The target is 2-amino-4-hydroxy-6-hydroxymethyldihydropteridine pyrophosphokinase from Weeksellaceae: MSQHEATLLLGSNLGDRKINIEVALRRIETEVGVIIEKTDLIITDPVEFDSNNFFCNIAVLIKTQYSPKKLLNLLKTIEREMGRAKDTLIAGGYQDRIIDIDIVLYNGLRFYCKDLEIPHQKHMYERDFSRRLLDALIKHKKQ

The starting binder is a 64-residue miniprotein: NELERHIRKFMELVNKIIKENEEEEKEEDELIFIERTFFVDGQEITLTRTFILFKDGSAKILAQ

Here is the predicted structure of the unmutated complex.
Amino acid sequence: MSQHEATLLLGSNLGDRKINIEVALRRIETEVGVIIEKTDLIITDPVEFDSNNFFCNIAVLIKTQYSPKKLLNLLKTIEREMGRAKDTLIAGGYQDRIIDIDIVLYNGLRFYCKDLEIPHQKHMYERDFSRRLLDALIKHKKQ
Amino acid sequence: NELERHIRKFMELVNKIIKENEEEEKEEDELIFIERTFFVDGQEITLTRTFILFKDGSAKILAQ
């Protein structure tokens, strides 16, 4: 049975951010694969003009049987269902995301399709918090 | 050997993507690019595939 390693980055900036991440991780373990390693949760401030818009982020390493395309679809389903379960909060005609789940790495592949690029360009090359999480994940794996 | 193992794992993944397309309903055709770079005895080797997954469940490997 083939197993693949994928690095995921999760974020939440709405509601109880820690609980949202914990729920998403449980669904990943139930429906997607096995979590091998995870970082500590961090708090990130994406911009200084809105103090109520901070994120909680975590990176995880999983093993999964699914290809990158199928993995994306499963993760998108988790995101959608978690948003639907908490979609009673519509204020001013805008919506924040209860959970974002991004595929950052998959086996060391480069992979492109319509809605997916691996490695994830922004998390890999443009975002300092993502780099910190990815570096932390590597240290945990080496233990 | 190690090279054959890398090739086998790469082709298994390509075939899995194609098989998953046969089993799912799609609204449009999709272009897939996949590449893996690895080292064997200090030599860098790159395996690549580009293919179209058609919504009817078939696939076509694009020639270079």

The site has two neighboring parts. The binder's first helix lies against the target stretch from Gln65 to Asn73, near His4. Its first strand pairs with the target strand from Arg110 to Cys113, which is flanked by Leu109 and Lys114.

Every structure here is a prediction, and every outcome is inferred from those structures, with nothing measured. Substitutions are always in the binder, and each design is compared with the baseline, the best design so far.

## Design 1: positions 30 and 35

We begin in the first strand, changing glutamate 30 to serine and glutamate 35 to tyrosine. Glu30 forms a salt bridge with target Lys69 and hydrogen-bonds to the Lys114 backbone, while Glu35 pairs with target Arg110 through both backbone and charge.

The design ranks far worse, and no reliable complex emerges. Losing two salt bridges together may be responsible, but we cannot separate the substitutions.

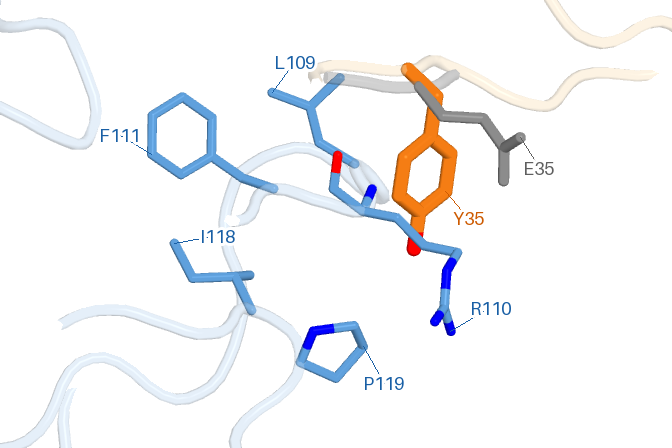
Glutamate 35 to tyrosine, overlaid on the baseline pose near target Leu109, Arg110 and Phe111, with the old side chain gray, the new one orange and target residues blue. These views use one predicted model apiece and draw its polar contacts as dashes; the text follows the consensus of the predictions, so the two can differ.

## Design 2: position 36

Further along the strand, we change arginine 36 to serine. The arginine rests against target Leu109.

This ranks better and becomes the baseline. Serine only grazes Leu109, so added contact is not the explanation. Perhaps removing a long, positive side chain helps beside a target strand that carries its own positive charges.

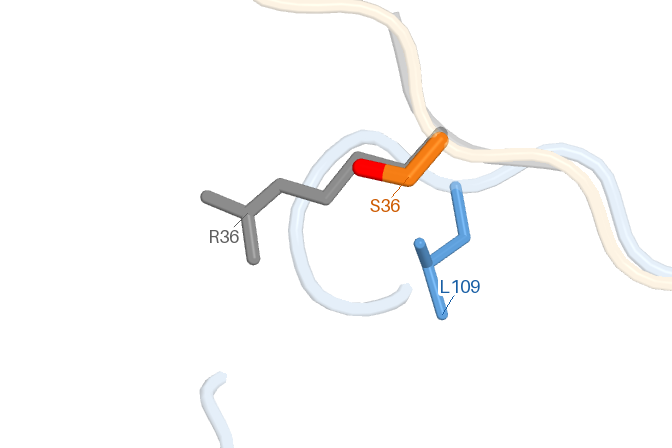
Arginine 36 to serine, with target Leu109.

## Design 3: position 13

In the helix, we change leucine 13 to phenylalanine. The leucine sits against target Ser67.

The substitution is predicted to impair binding. Yet the ring reaches target His4, Pro68, Tyr106 and Leu109 as well as Ser67, and binder Lys16 gains a hydrogen bond to the target's Gln65 backbone. More contact need not mean a better fit, and the larger ring may crowd this spot.

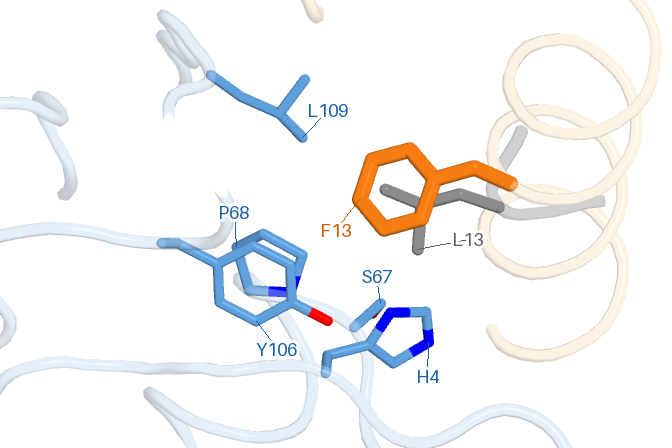
Leucine 13 to phenylalanine, with target His4, Ser67, Pro68, Tyr106 and Leu109.

## Design 4: position 28

In the loop between helix and strand, we change glutamate 28 to phenylalanine. The glutamate makes a salt bridge with target Lys114.

The result scores far below the baseline, with no trustworthy placement of the binder. Either the missing charge or a large hydrophobic ring in this polar loop could be the cause.

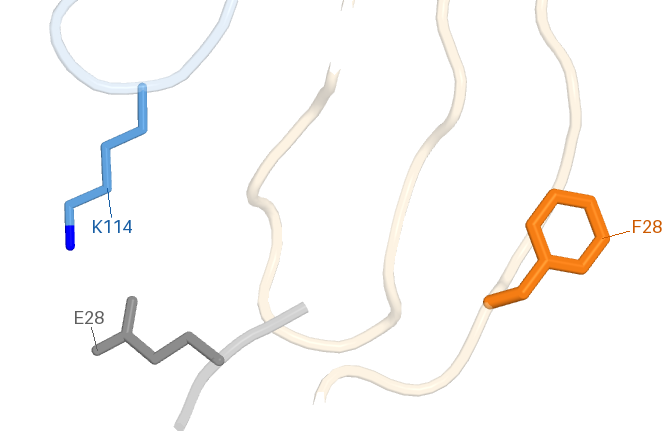
Glutamate 28 to phenylalanine, overlaid on the baseline pose beside target Lys114.

## Design 5: position 16

Back in the helix, we change lysine 16 to glutamine. The lysine only brushes target Gln65, Tyr66 and Ser67.

This is predicted to improve binding, and we carry it forward along with Ser36. Gln16 hydrogen-bonds to target His4 and the Gln65 backbone. Binder Glu20 gains a bond to the target's Ser67 backbone, although binder Leu53 loses contact with target Lys69. An amide can both donate and accept hydrogen bonds, which probably suits this polar patch.

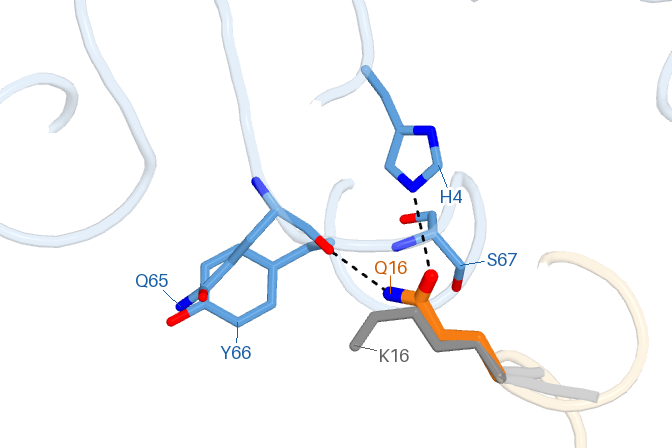
Lysine 16 to glutamine, with target His4, Gln65, Tyr66 and Ser67.

## Design 6: position 28

Now we change glutamate 28 to serine, at the residue that pairs with target Lys114.

The design ranks about level with the baseline, so glutamate stays. Serine makes no lasting target contact, while binder Leu53 returns to target Lys69. The salt bridge thus looks dispensable, which suggests that phenylalanine's problem is its bulk or hydrophobicity.

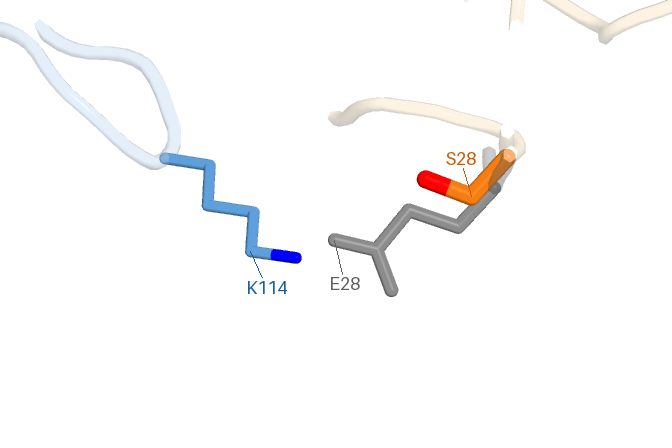
Glutamate 28 to serine, with target Lys114.

## Design 7: position 30

Here we change glutamate 30 to arginine. The glutamate lies along target Lys69 and forms a salt bridge with it.

The design ranks worse. Arginine still touches Lys69, but now two positive charges sit close together, and repulsion is the likely cost. Binder Ile17 also loses target Ser67, and binder Glu24 loses its hydrogen bond to target Asn73.

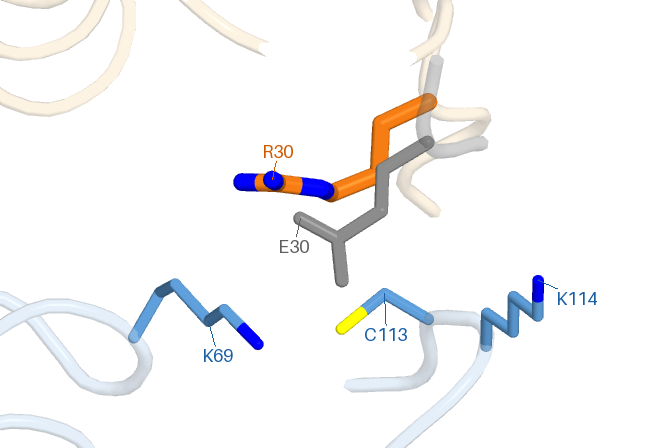
Glutamate 30 to arginine, with target Lys69, Cys113 and Lys114.

## Design 8: position 30

At the same partner of target Lys69, we change glutamate 30 to valine.

This scores about the same as the baseline and is not kept. Valine, a good strand former, nestles against target Lys69 and Cys113, perhaps offsetting the lost salt bridge. So a neutral residue can serve here, where a positive one fares worse.

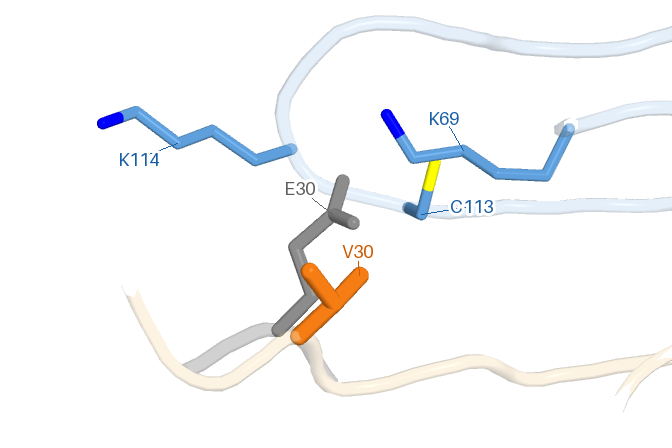
Glutamate 30 to valine, with target Lys69, Cys113 and Lys114.

## Design 9: positions 24 and 28

In the loop, we change glutamate 24 to lysine and glutamate 28 to methionine. Glu24 has a salt bridge to target Lys70 and a hydrogen bond to Asn73, and Glu28 pairs with target Lys114.

Together they are predicted to impair binding. Lys24 finds no stable partner, and Met28 merely leans on target Lys114. Binder Ile17, Glu20 and Glu30 each lose a contact too. Reversing a charge beside target Lys70 is a plausible cause, though methionine may contribute.

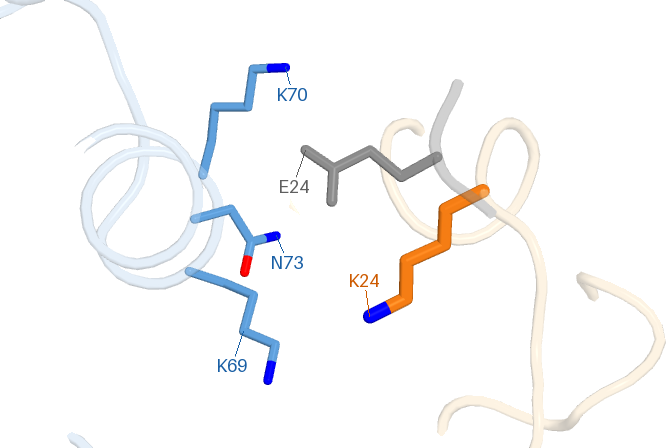
Glutamate 24 to lysine, with target Lys69, Lys70 and Asn73.

## Design 10: positions 13 and 20

In the helix, we change leucine 13 to methionine and glutamate 20 to aspartate. Leu13 touches target Ser67, while Glu20 hydrogen-bonds to that serine's side chain and backbone and rests on target Lys70.

The pair scores below the baseline. Met13 spreads onto target His4, Pro68 and Tyr106, but Asp20 keeps only the side-chain bond to Ser67. Binder Ile17 loses Ser67, and binder Glu24 loses its salt bridge to target Lys70. Aspartate may be too short, or methionine may displace the helix.

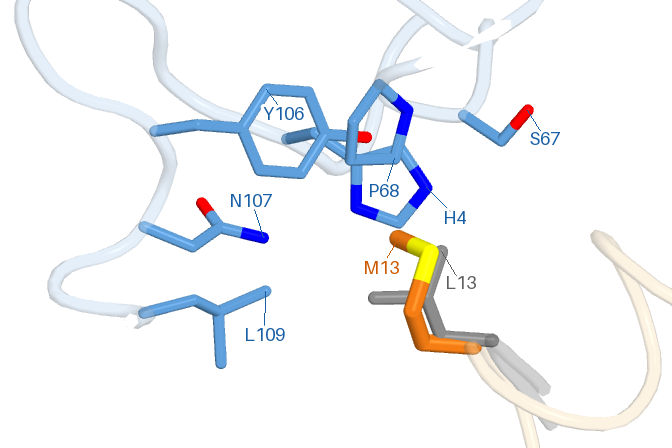
Leucine 13 to methionine, with target His4, Ser67, Pro68, Tyr106, Asn107 and Leu109.

## Design 11: position 34

In the strand, we change isoleucine 34 to valine. The isoleucine packs against target Leu109 and Phe111.

Predicted binding is essentially unchanged, and isoleucine stays. Valine gives up Leu109 but holds Phe111, suggesting that a branched hydrophobic group against that ring is enough.

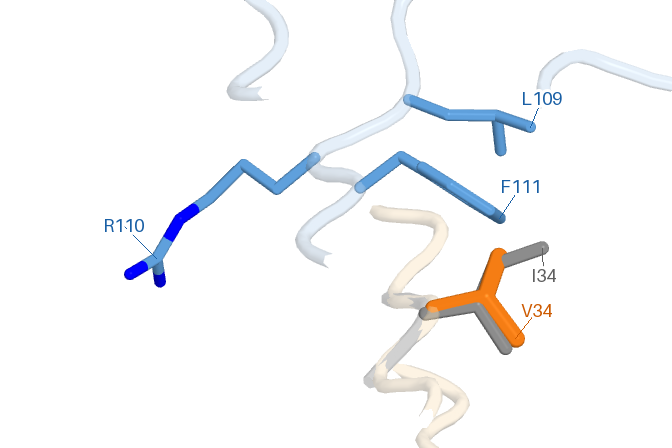
Isoleucine 34 to valine, with target Leu109, Arg110 and Phe111.

## Design 12: positions 13 and 30

We combine leucine 13 to methionine with glutamate 30 to arginine. The original residues contact target Ser67 and Lys69, respectively.

This ranks worse than the baseline. Met13 again reaches target His4, Pro68 and Tyr106, and binder Ile17 again loses target Ser67. Arg30 finds a salt bridge with target Asp115 but remains near the positive Lys69. Since arginine alone also ranks worse, we learn little about methionine itself.

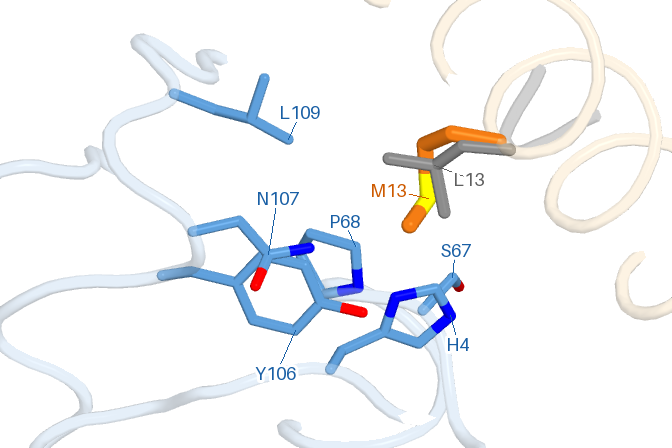
Leucine 13 to methionine, with target His4, Ser67, Pro68, Tyr106, Asn107 and Leu109.

## Design 13: positions 30 and 33

Next we change glutamate 30 to aspartate and phenylalanine 33 to tyrosine. Glu30 pairs with target Lys69, and Phe33 lies against target Tyr112, sharing backbone hydrogen bonding with it.

The design scores above the baseline and replaces it. Asp30 keeps the salt bridge, and also touches target Lys114 and hydrogen-bonds to its backbone. Tyr33 preserves the contacts of phenylalanine. Binder Glu24 and Leu53 gain packing against target Lys70 and Lys69, respectively. The shorter acid may fit better between Lys69 and Lys114, but neither substitution is tested alone.

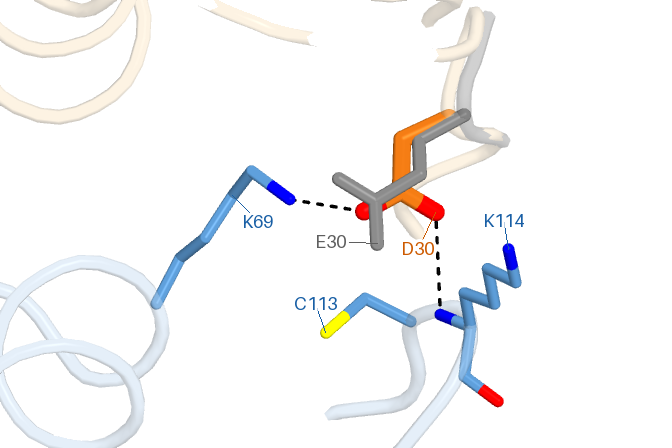
Glutamate 30 to aspartate, with target Lys69, Cys113 and Lys114.

## Design 14: position 28

We change glutamate 28 to leucine, where the baseline still has its salt bridge to target Lys114.

The design ranks far worse and has no dependable binding pose. With serine tolerated and phenylalanine also ranking far worse, the likely lesson is that this loop position disfavors large hydrophobic side chains.

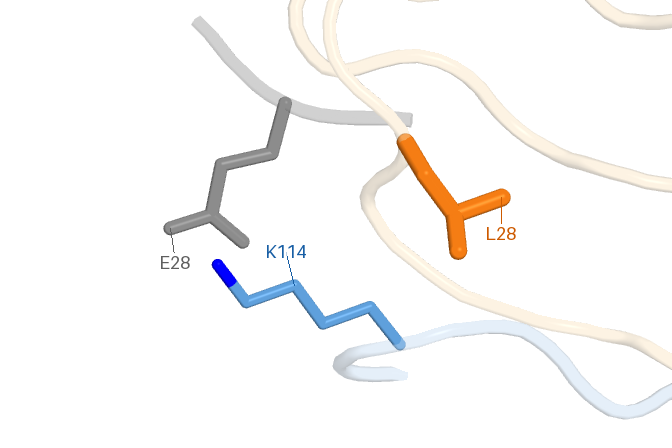
Glutamate 28 to leucine, overlaid on the baseline pose beside target Lys114.

## Design 15: positions 13 and 34

We change leucine 13 to tyrosine and isoleucine 34 to glutamate. Leu13 meets target Ser67, and Ile34 covers target Leu109 and Phe111.

This is predicted to impair binding severely, and the complex cannot be placed with confidence. Tyrosine may crowd the helix, as suspected for phenylalanine, and glutamate would put a charge against a hydrophobic patch. Either or both could be responsible.

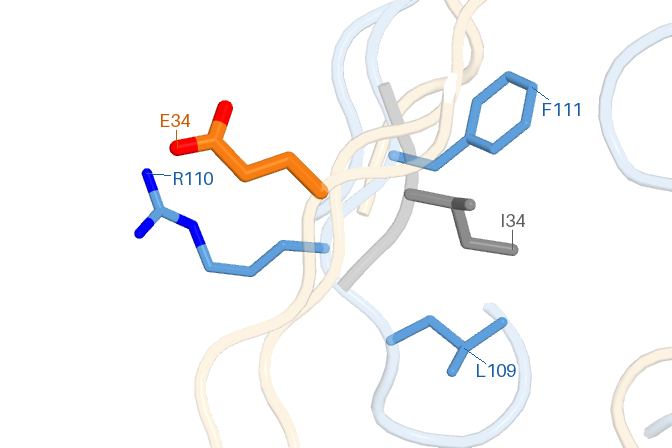
Isoleucine 34 to glutamate, overlaid on the baseline pose near target Leu109, Arg110 and Phe111.

## Design 16: position 35

Here we change glutamate 35 to phenylalanine. The glutamate has both a salt bridge and backbone pairing with target Arg110.

The design scores level with the baseline, which stays. Phe35 retains the backbone pairing and lies against target Arg110 and Tyr112, while binder Asp30 loses its packing on target Lys114. Ring contact seems to make up for the lost charge, so an aromatic residue here is unlikely to explain design 1 by itself.

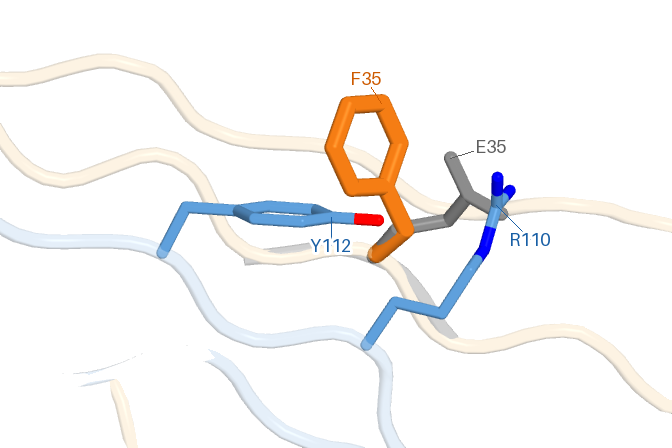
Glutamate 35 to phenylalanine, with target Arg110 and Tyr112.

## Design 17: positions 17 and 34

We change isoleucine 17 to valine and isoleucine 34 to valine. Ile17 touches target Ser67, and Ile34 touches target Leu109 and Phe111.

The ranking is about the same, and neither is kept. Both valines contact target Phe111. Binder Gln16 now packs against target Ser67, while binder Glu24 loses its bond to target Asn73. The interface appears to accommodate slightly smaller hydrophobic residues.

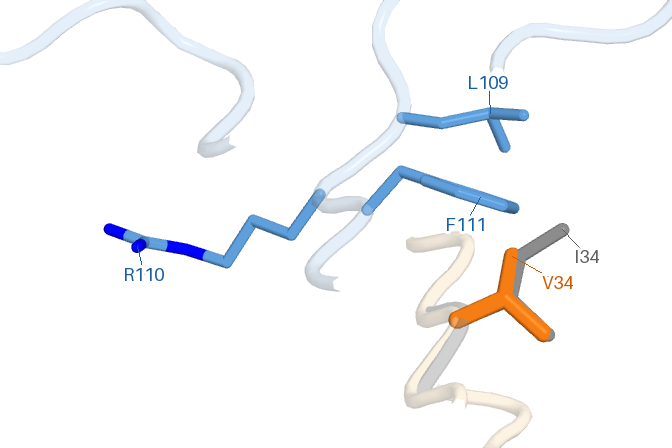
Isoleucine 34 to valine, with target Leu109, Arg110 and Phe111.

## Design 18: position 36

We change serine 36 to aspartate. The serine has only glancing contact with target Leu109.

Predicted binding holds steady, and serine stays. Aspartate settles against Leu109 without apparent benefit. Both residues are short and lack arginine's positive charge, which may matter more than touching the leucine.

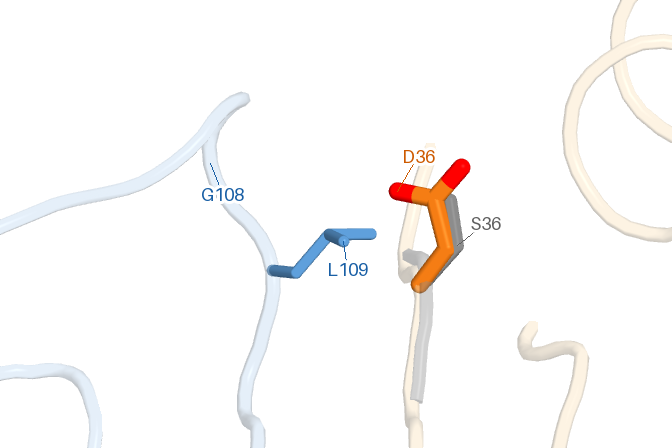
Serine 36 to aspartate, with target Gly108 and Leu109.

## What the target wants

The best overall is design 13, which carries Gln16, Asp30, Tyr33 and Ser36. It ranks far better than the start, and its interface is predicted with confidence.

Its sequence is: NELERHIRKFMELVNQIIKENEEEEKEEDDLIYIESTFFVDGQEITLTRTFILFKDGSAKILAQ

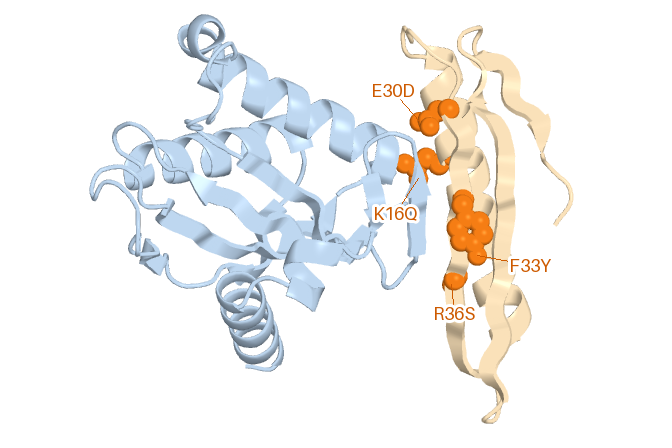
The final complex, with the target pale blue, the binder pale orange and side chains that differ from the start as orange spheres.

The predictions favor a binder strand that pairs with target Arg110 and Tyr112 through positions 35 and 33. Position 33 is aromatic, and position 35 accepts glutamate or phenylalanine. Branched hydrophobic residues at 32 and 34 cover target Phe111, and a short residue without positive charge suits 36.

On the binder's helix, they favor glutamine at 16, bonding to target His4 and Gln65, with leucine at 13, isoleucine or valine at 17, and glutamate at 20 around target Ser67. Acids at binder positions 24, 28 and 30 meet target Lys70, Lys114 and Lys69, although serine can substitute at 28 and valine at 30.

The predictions disfavor large hydrophobic residues at 28, positive charge at 30, and an aromatic ring at 13, even one that adds contacts. Lysine at 24, aspartate at 20 and glutamate at 34 are also suspect, though each is seen only alongside another substitution.